Designing a minibinder against a phage tail terminator-like protein

The target was a phage tail terminator-like protein from an unclassified Roseovarius.

Target sequence: MNTKDIRNALKSRLVSANIGPNRAHPNVEPTGGRPFFEMSFTGIDREGGTLKGNEILSETGQFTAVVVVDQGGGEDDALDYADAVAALFPEGQRITITDGEIVIRRPAEIRGGYPTDADYRVPVAVFYRAKAD

Starting binder sequence: SYEAELEEALREFEEILRDPELRRRFPNGLREMQGEIDEALESGSEAAIRDLLHILKSFIEEIKELKEENQ

Predicted complex (target, then binder):
């Protein structure tokens, strides 16, 4: 089990759900079209993964999806998208990966939304634990 | 203000970094979180910094919860 497998499984679950016209591309500038997700990962507690990154035994962490919509009436849409993200990762949900499994540790948390210059953003925190077989 | 909340969260993160037990138990998480802080602050982007604030607060809460579970 490695970092790529954990992160790709979480990303793929979100992307495959086809939540509206959103494009989910972490760390890559979207084509400039809203709405989209920005995704990030924090491996808070990890065992293994010290040799070429191929030997993670367990990882407890957070997957954050930031819903990004246009300002000017997009807030209700952003909350609908955030609800859909949270529904994909209910507490106890199991996600199979190569040589391991991810379990969602607790209900996702939808954070308070905030405007920036051109968009409105709502973060959704997903709490996971990955264990190698 | 989000700036005041960010300053408080950064202070809490620094307190975690000063705790030898937390540094020993969560070296990967602390390293990754520090990197995200540095990247967001270097960017100067309000969006990146506000996104960071929520990620950082969630991280701090998680560290505190995980510390309690191991006692």
């Amino acid at each position: 089990m490695n970092t790529k497998d954990i992160r790709n499984a979480l990303k793929s679950r979100l992307v495959s759900a086809n939540i509206g016209p959103n494009r989910a591309h972490p760390n890559v500038e979207p084509t400039g079209g809203r709405p989209f997700f920005e995704m990030s990962f924090t491996g808070i507690d990890r065992e293994g993964g010290t040799l070429k990154g191929n030997e993670i035994l367990s990882e407890t962490g957070q997957f954050t999806a930031v819903v990004v919509v246009d300002q000017g009436g997009g807030e209700d849409d952003a909350l609908d998208y955030a609800d859909a993200v949270a529904a994909l990762f209910p507490e106890g949900q199991r996600i199979t990966i190569t040589d391991g499994e991810i379990v969602i540790r607790r209900p996702a948390e939808i954070r308070g939304g905030y405007p920036t210059d051109a968009d409105y953003r709502v973060p959704v925190a997903v709490f996971y634990r990955a264990k190698a077989d | 203000s989000y700036e005041a909340e960010l300053e408080e969260a950064l202070r809490e993160f620094e307190e975690i970094l000063r705790d030898p037990e937390l540094r020993r138990r969560f070296p990967n998480g602390l390293r990754e979180m520090q990197g995200e802080i540095d990247e967001a602050l270097e960017s100067g982007s309000e969006a990146a910094i506000r996104d960071l604030l929520h990620i950082l607060k969630s991280f701090i809460e998680e560290i505190k919860e995980l510390k309690e579970e191991n006692q």

All structures and binding effects described here were computed, and none was measured.

The first design combined E32K, R50F, I55N and L66Q, and was far inferior to the starting binder by the score. Binder Glu32 had formed salt bridges with target Arg7 and Arg46, while binder Arg50, Ile55 and Leu66 had rested against target Tyr114, Thr64 and Thr60, respectively. A lysine facing arginines may have been repelled, but no reliable complex emerged to show it.

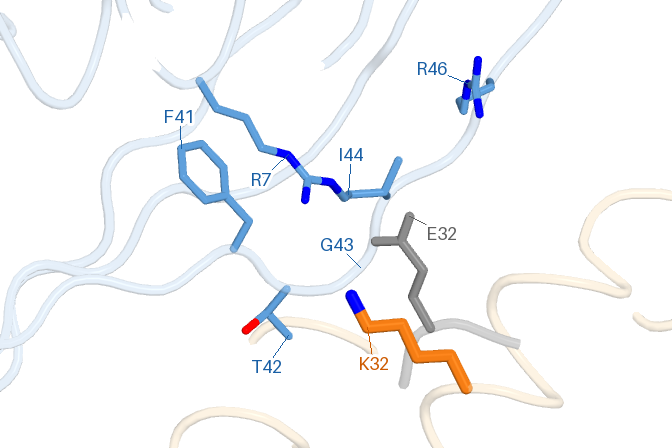
E32K near target Arg7 and Arg46, with the old side chain in gray, the new one in orange and target residues in blue. Only one of the repeated predictions is pictured each time, with dashes for its possible hydrogen bonds; some don't hold up in repeat predictions, and the text doesn't count them.

F26M with S58D was predicted to be strongly deleterious. Binder Phe26, in a loop, had leaned on target Asp45, and binder Ser58 had hydrogen-bonded to target Gln62 and Arg111. The variant could not be placed with confidence, leaving the cause unclear.

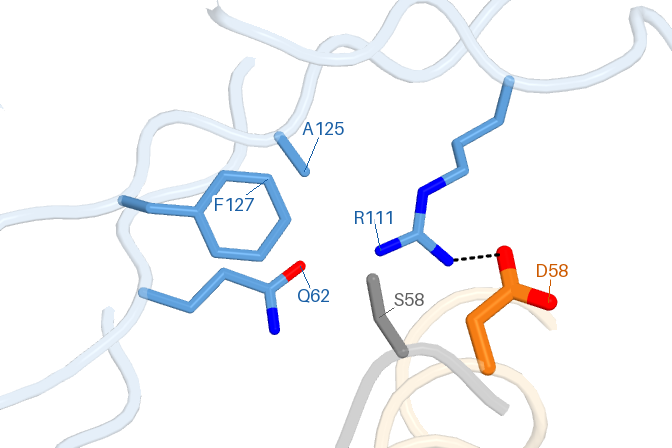
S58D beside target Gln62, Arg111 and Phe127.

F59L, in the binder's fourth helix, was predicted to be beneficial and became the running best. Leucine kept phenylalanine's packing against target Thr42 and Ile44 and also reached target Gln62, although binder His54 stopped packing against target Arg111. The smaller hydrophobic side chain may have fitted these surroundings more easily.

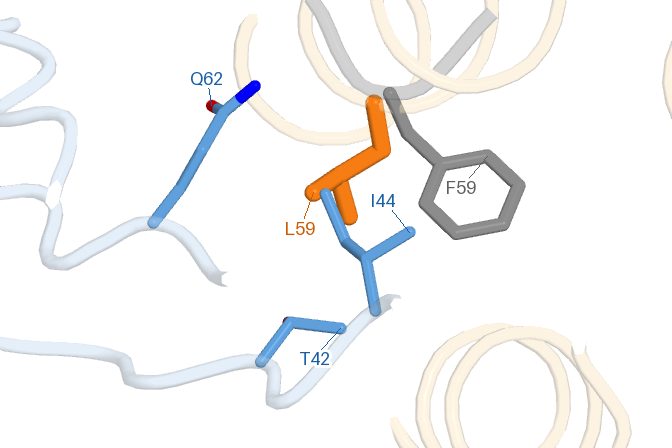
F59L with target Thr42, Ile44 and Gln62.

K57Q alone was far inferior to the running best by the score. Binder Lys57 had made no lasting contact with the target, and the variant had no dependable binding mode, so the contacts did not explain the drop.

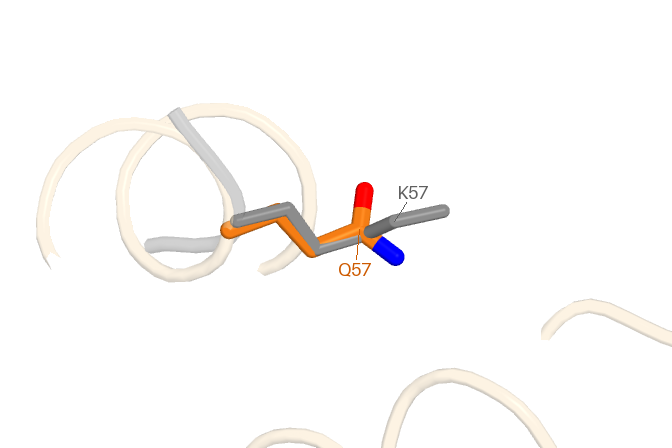
K57Q, with no target residue near enough to draw.

Pairing E7A with N28D was predicted to be highly deleterious. Binder position 7 had no steady target contact before or after. Binder Asn28 had hydrogen-bonded to target Arg46 and the backbone of target Gly43, whereas aspartate made only a salt bridge with that arginine. Its side chain cannot donate a hydrogen bond, which may explain the lost backbone link.

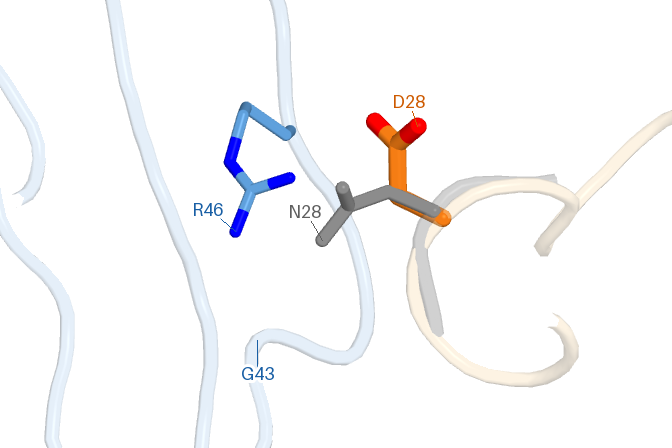
N28D next to target Gly43 and Arg46.

The design carrying G29V and E62L was much inferior by the score. Binder Gly29 had made backbone-to-backbone hydrogen bonds with target Gly43 and Ile44, and binder Glu62 had paired with target Arg105 and Arg106. Valine might have crowded the target strand, and leucine cannot form salt bridges, but the modelled complex was too uncertain to confirm either cause.

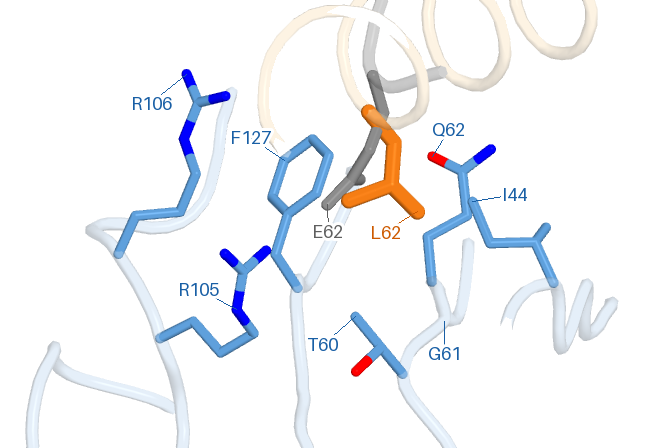
E62L among target Ile44, Gln62, Arg105 and Arg106.

On its own, F26W was predicted to be strongly deleterious. In the running best, Phe26 lay against target Ile44 and Asp45, and with tryptophan the binder found no convincing placement. The larger ring may have been too bulky there.

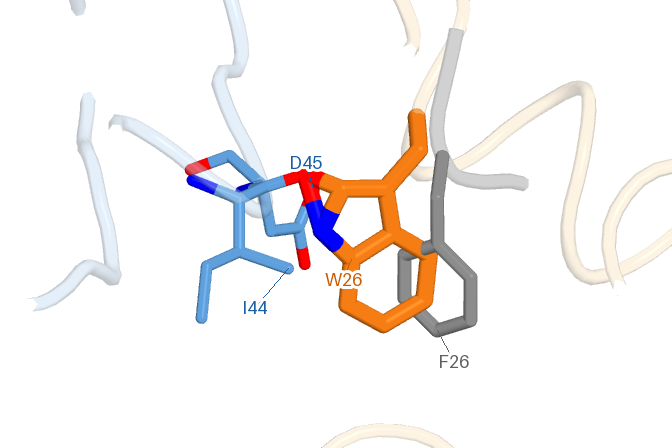
F26W beside target Ile44 and Asp45.

Together, F26L, N28F, L59M and L66V were far inferior by the score. Binder Phe26 and Leu59 had packed against target Ile44, which binder Leu66 only grazed. Phenylalanine could not reproduce the side-chain hydrogen bonds of binder Asn28, a plausible cost, though no trustworthy complex was obtained.

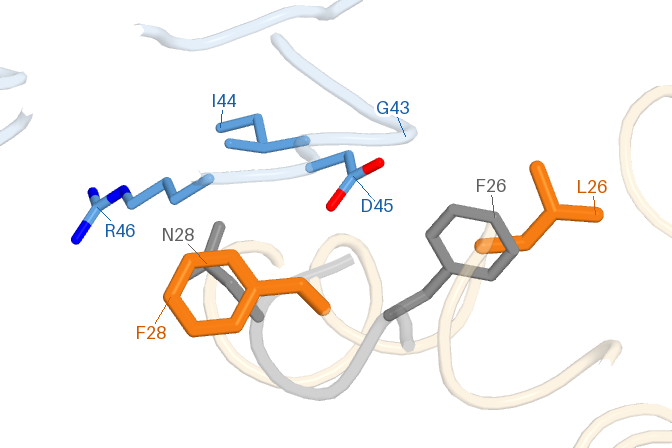
N28F and F26L along target Gly43 to Arg46.

A design with N28Q, G29Y, E32T and E46L was predicted to be severely deleterious. The first three substitutions altered the part of the binder's third helix that had held target Gly43, Ile44 and Arg46, and the binding mode became uncertain. Any relief from removing binder Glu46's charge near target Asp117 was apparently outweighed.

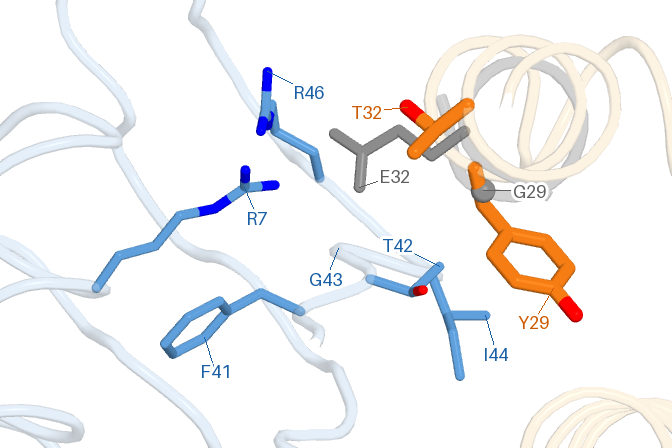
G29Y and E32T, laid onto the earlier design's pose, near target Arg7, Gly43, Ile44 and Arg46.

By the score, M33F plus D51S was greatly inferior. Binder Met33 had only brushed target Thr42, but binder Asp51 had hydrogen-bonded to target Tyr114 and formed a salt bridge with target Arg121. Losing that charge pair seemed a likely contributor, although the variant lacked a reliable bound structure.

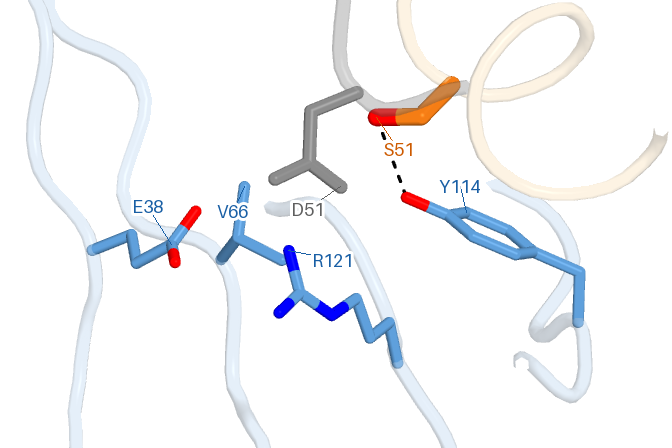
D51S among target Glu38, Val66, Tyr114 and Arg121.

The set F26Y, E46Y, D51W and E65G was predicted to be strongly deleterious. It removed the binder carboxylates that had paired with target Arg121 and Arg106 and introduced bulky rings. Either could have mattered, and no clear arrangement on the target emerged.

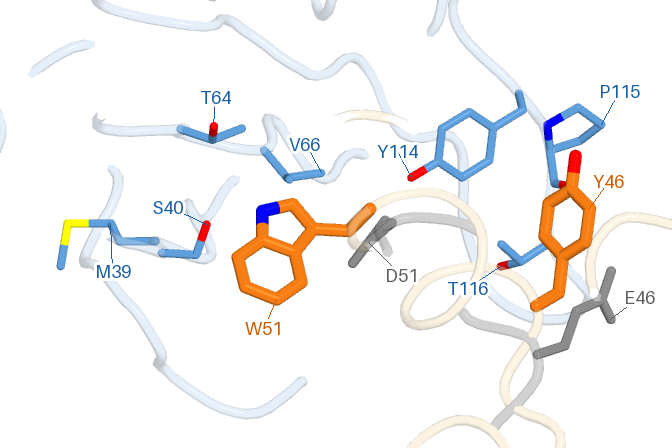
D51W and E46Y, overlaid on the earlier design's pose, near target Val66, Tyr114 and Thr116.

The set L17K, E36Q, K57Q and S58P was superior by the score and became the running best. Binder Lys17, like the leucine before it, had no steady target contact. Binder Gln36 hydrogen-bonded to target Thr42, where glutamate had been only skimming target Ser40 and Phe41. Binder Pro58 traded serine's hydrogen bonds for packing against target Gln62, Arg111 and Phe127, and binder Gln57 and His54 gained hydrogen bonds to that arginine. Since K57Q had fared badly alone, its effect seemed to depend on its companions, perhaps the adjacent proline.

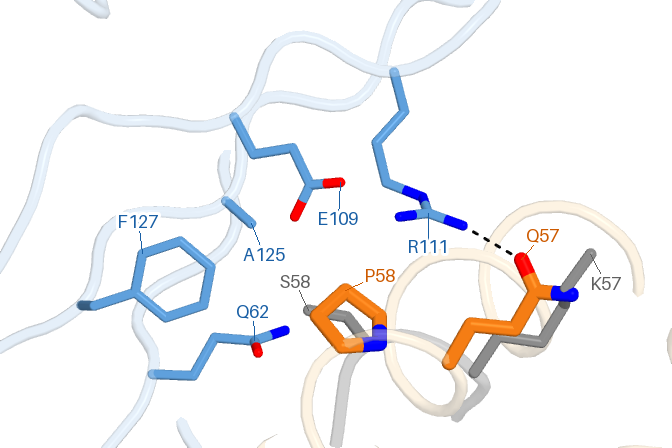
S58P and K57Q facing target Gln62, Arg111 and Phe127.

L59F with E61R was predicted to be beneficial, and both were carried forward. The binder's restored Phe59 still covered target Thr42 and Ile44, and its backbone hydrogen-bonded to target Gln62. Binder Glu61 had lacked a steady partner, whereas Arg61 formed a salt bridge with target Glu109, despite lying near target Arg106 and Arg111. Leucine had been preferred earlier, so the gain may have come from the new charge pair or from the changed surroundings of position 59.

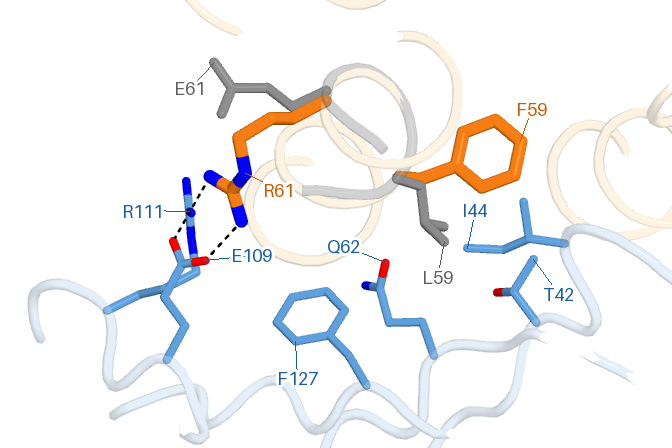
L59F and E61R with target Thr42, Ile44, Gln62 and Glu109.

Combining R50L, I55L, R61N and E65D gave a design far inferior by the score. Binder Leu55 kept isoleucine's contacts with target Gln62 and Thr64, but binder position 50 lost its hydrogen bond to the backbone of target Pro115. The salt bridges to target Glu109 and Arg106 also vanished, presumably because asparagine was uncharged and aspartate too short.

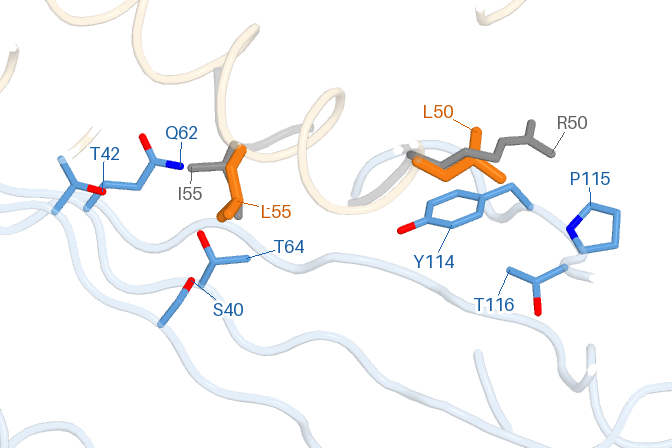
I55L and R50L near target Thr64, Tyr114 and Pro115.

R50L by itself was predicted to be deleterious. Leucine still lay against target Tyr114 but could not replace arginine's hydrogen bond to the backbone of target Pro115, suggesting that the polar tip mattered. The milder drop implied that the previous design's other substitutions had also carried a cost.

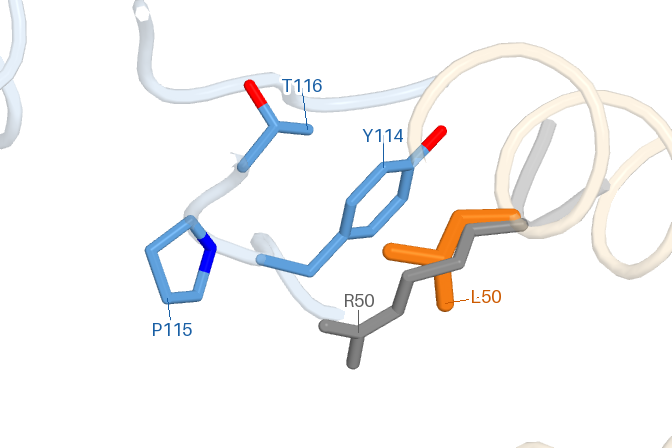
R50L beside target Tyr114, Pro115 and Thr116.

N28D, now alone, was inferior to the running best by the score. Aspartate made only glancing contact with target Arg46, and binder positions 28 and 29 both lost their hydrogen bonds to target Gly43. The neutral amide appeared to help seat this segment on the target strand.

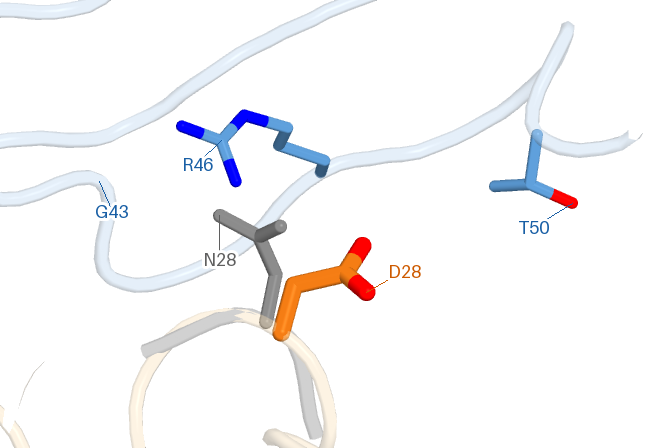
N28D with target Gly43, Arg46 and Thr50.

Q57H and F59N together were predicted to be highly deleterious. Binder His57 scarcely reached target Arg111, to which glutamine had hydrogen-bonded. Binder Asn59 made hydrogen bonds with target Thr42 and Gln62, but farther along the helix some contacts with target Val66, Pro115 and Arg121 were lost. A small polar residue may have seated the helix less well than a hydrophobic one.

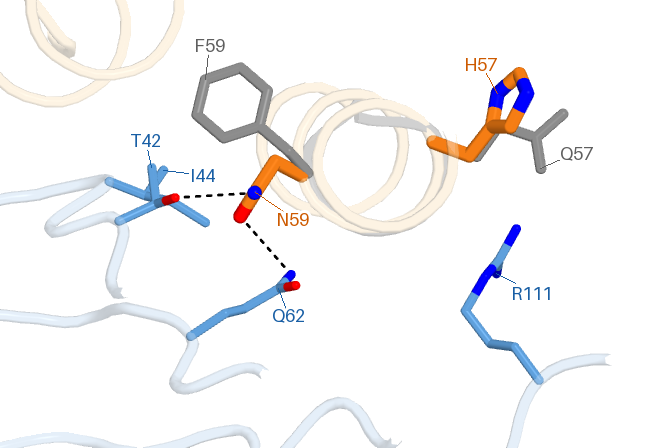
F59N and Q57H near target Thr42, Ile44, Gln62 and Arg111.

The I63M design was inferior by the score. Methionine touched target Ile44 as isoleucine had, and binder Leu66 joined it, but binder Phe26 lost that contact, and binder Asn28 and Gly29 lost their hydrogen bonds to target Gly43. The longer side chain may have nudged this neighbouring segment aside.

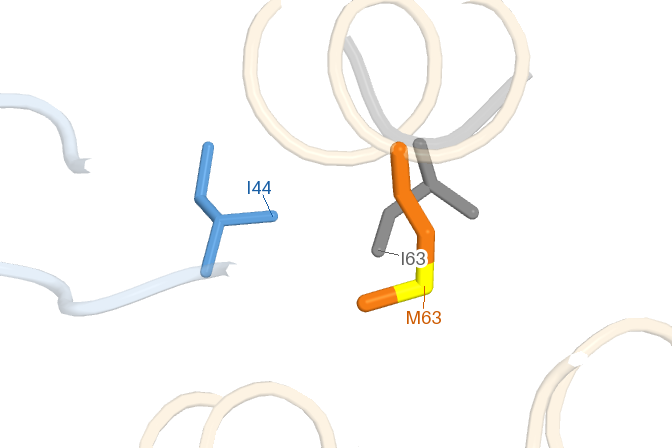
I63M against target Ile44.

The best design overall was the one produced by L59F and E61R, and it was far superior to the start by the score. It carried L17K, E36Q, K57Q, S58P and E61R, with position 59 back at its original phenylalanine, and its interface was predicted with confidence.

Final binder sequence: SYEAELEEALREFEEIKRDPELRRRFPNGLREMQGQIDEALESGSEAAIRDLLHILQPFIREIKELKEENQ

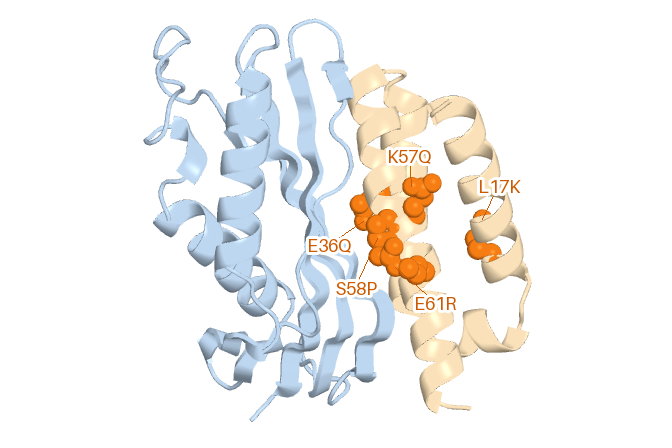
The whole final complex, with the target in pale blue, the binder in pale orange and side chains that differ from the start as orange spheres.

The predictions favored a binder that lay closely along the target strand from Thr42 to Arg46. On the binder, that meant phenylalanine at 26, asparagine at 28, a hydrophobic phenylalanine or leucine at 59 and isoleucine at 63. Binder Gly29 supplied backbone hydrogen bonds and Glu32 met target Arg7 and Arg46, though neither was changed alone.

Along the binder's fourth helix, the predictions favored Arg50 reaching the target backbone at Pro115. Less directly, they supported acidic residues at binder positions 51, 62 and 65 facing the target's arginines. Binder Gln36, Gln57, Pro58 and Arg61 added hydrogen bonds, packing and a salt bridge, but were favored only in combinations. The changes to avoid, by these predictions, were tryptophan at 26, aspartate at 28, leucine at 50, methionine at 63, K57Q without its companions, and sets of substitutions that stripped away salt bridges.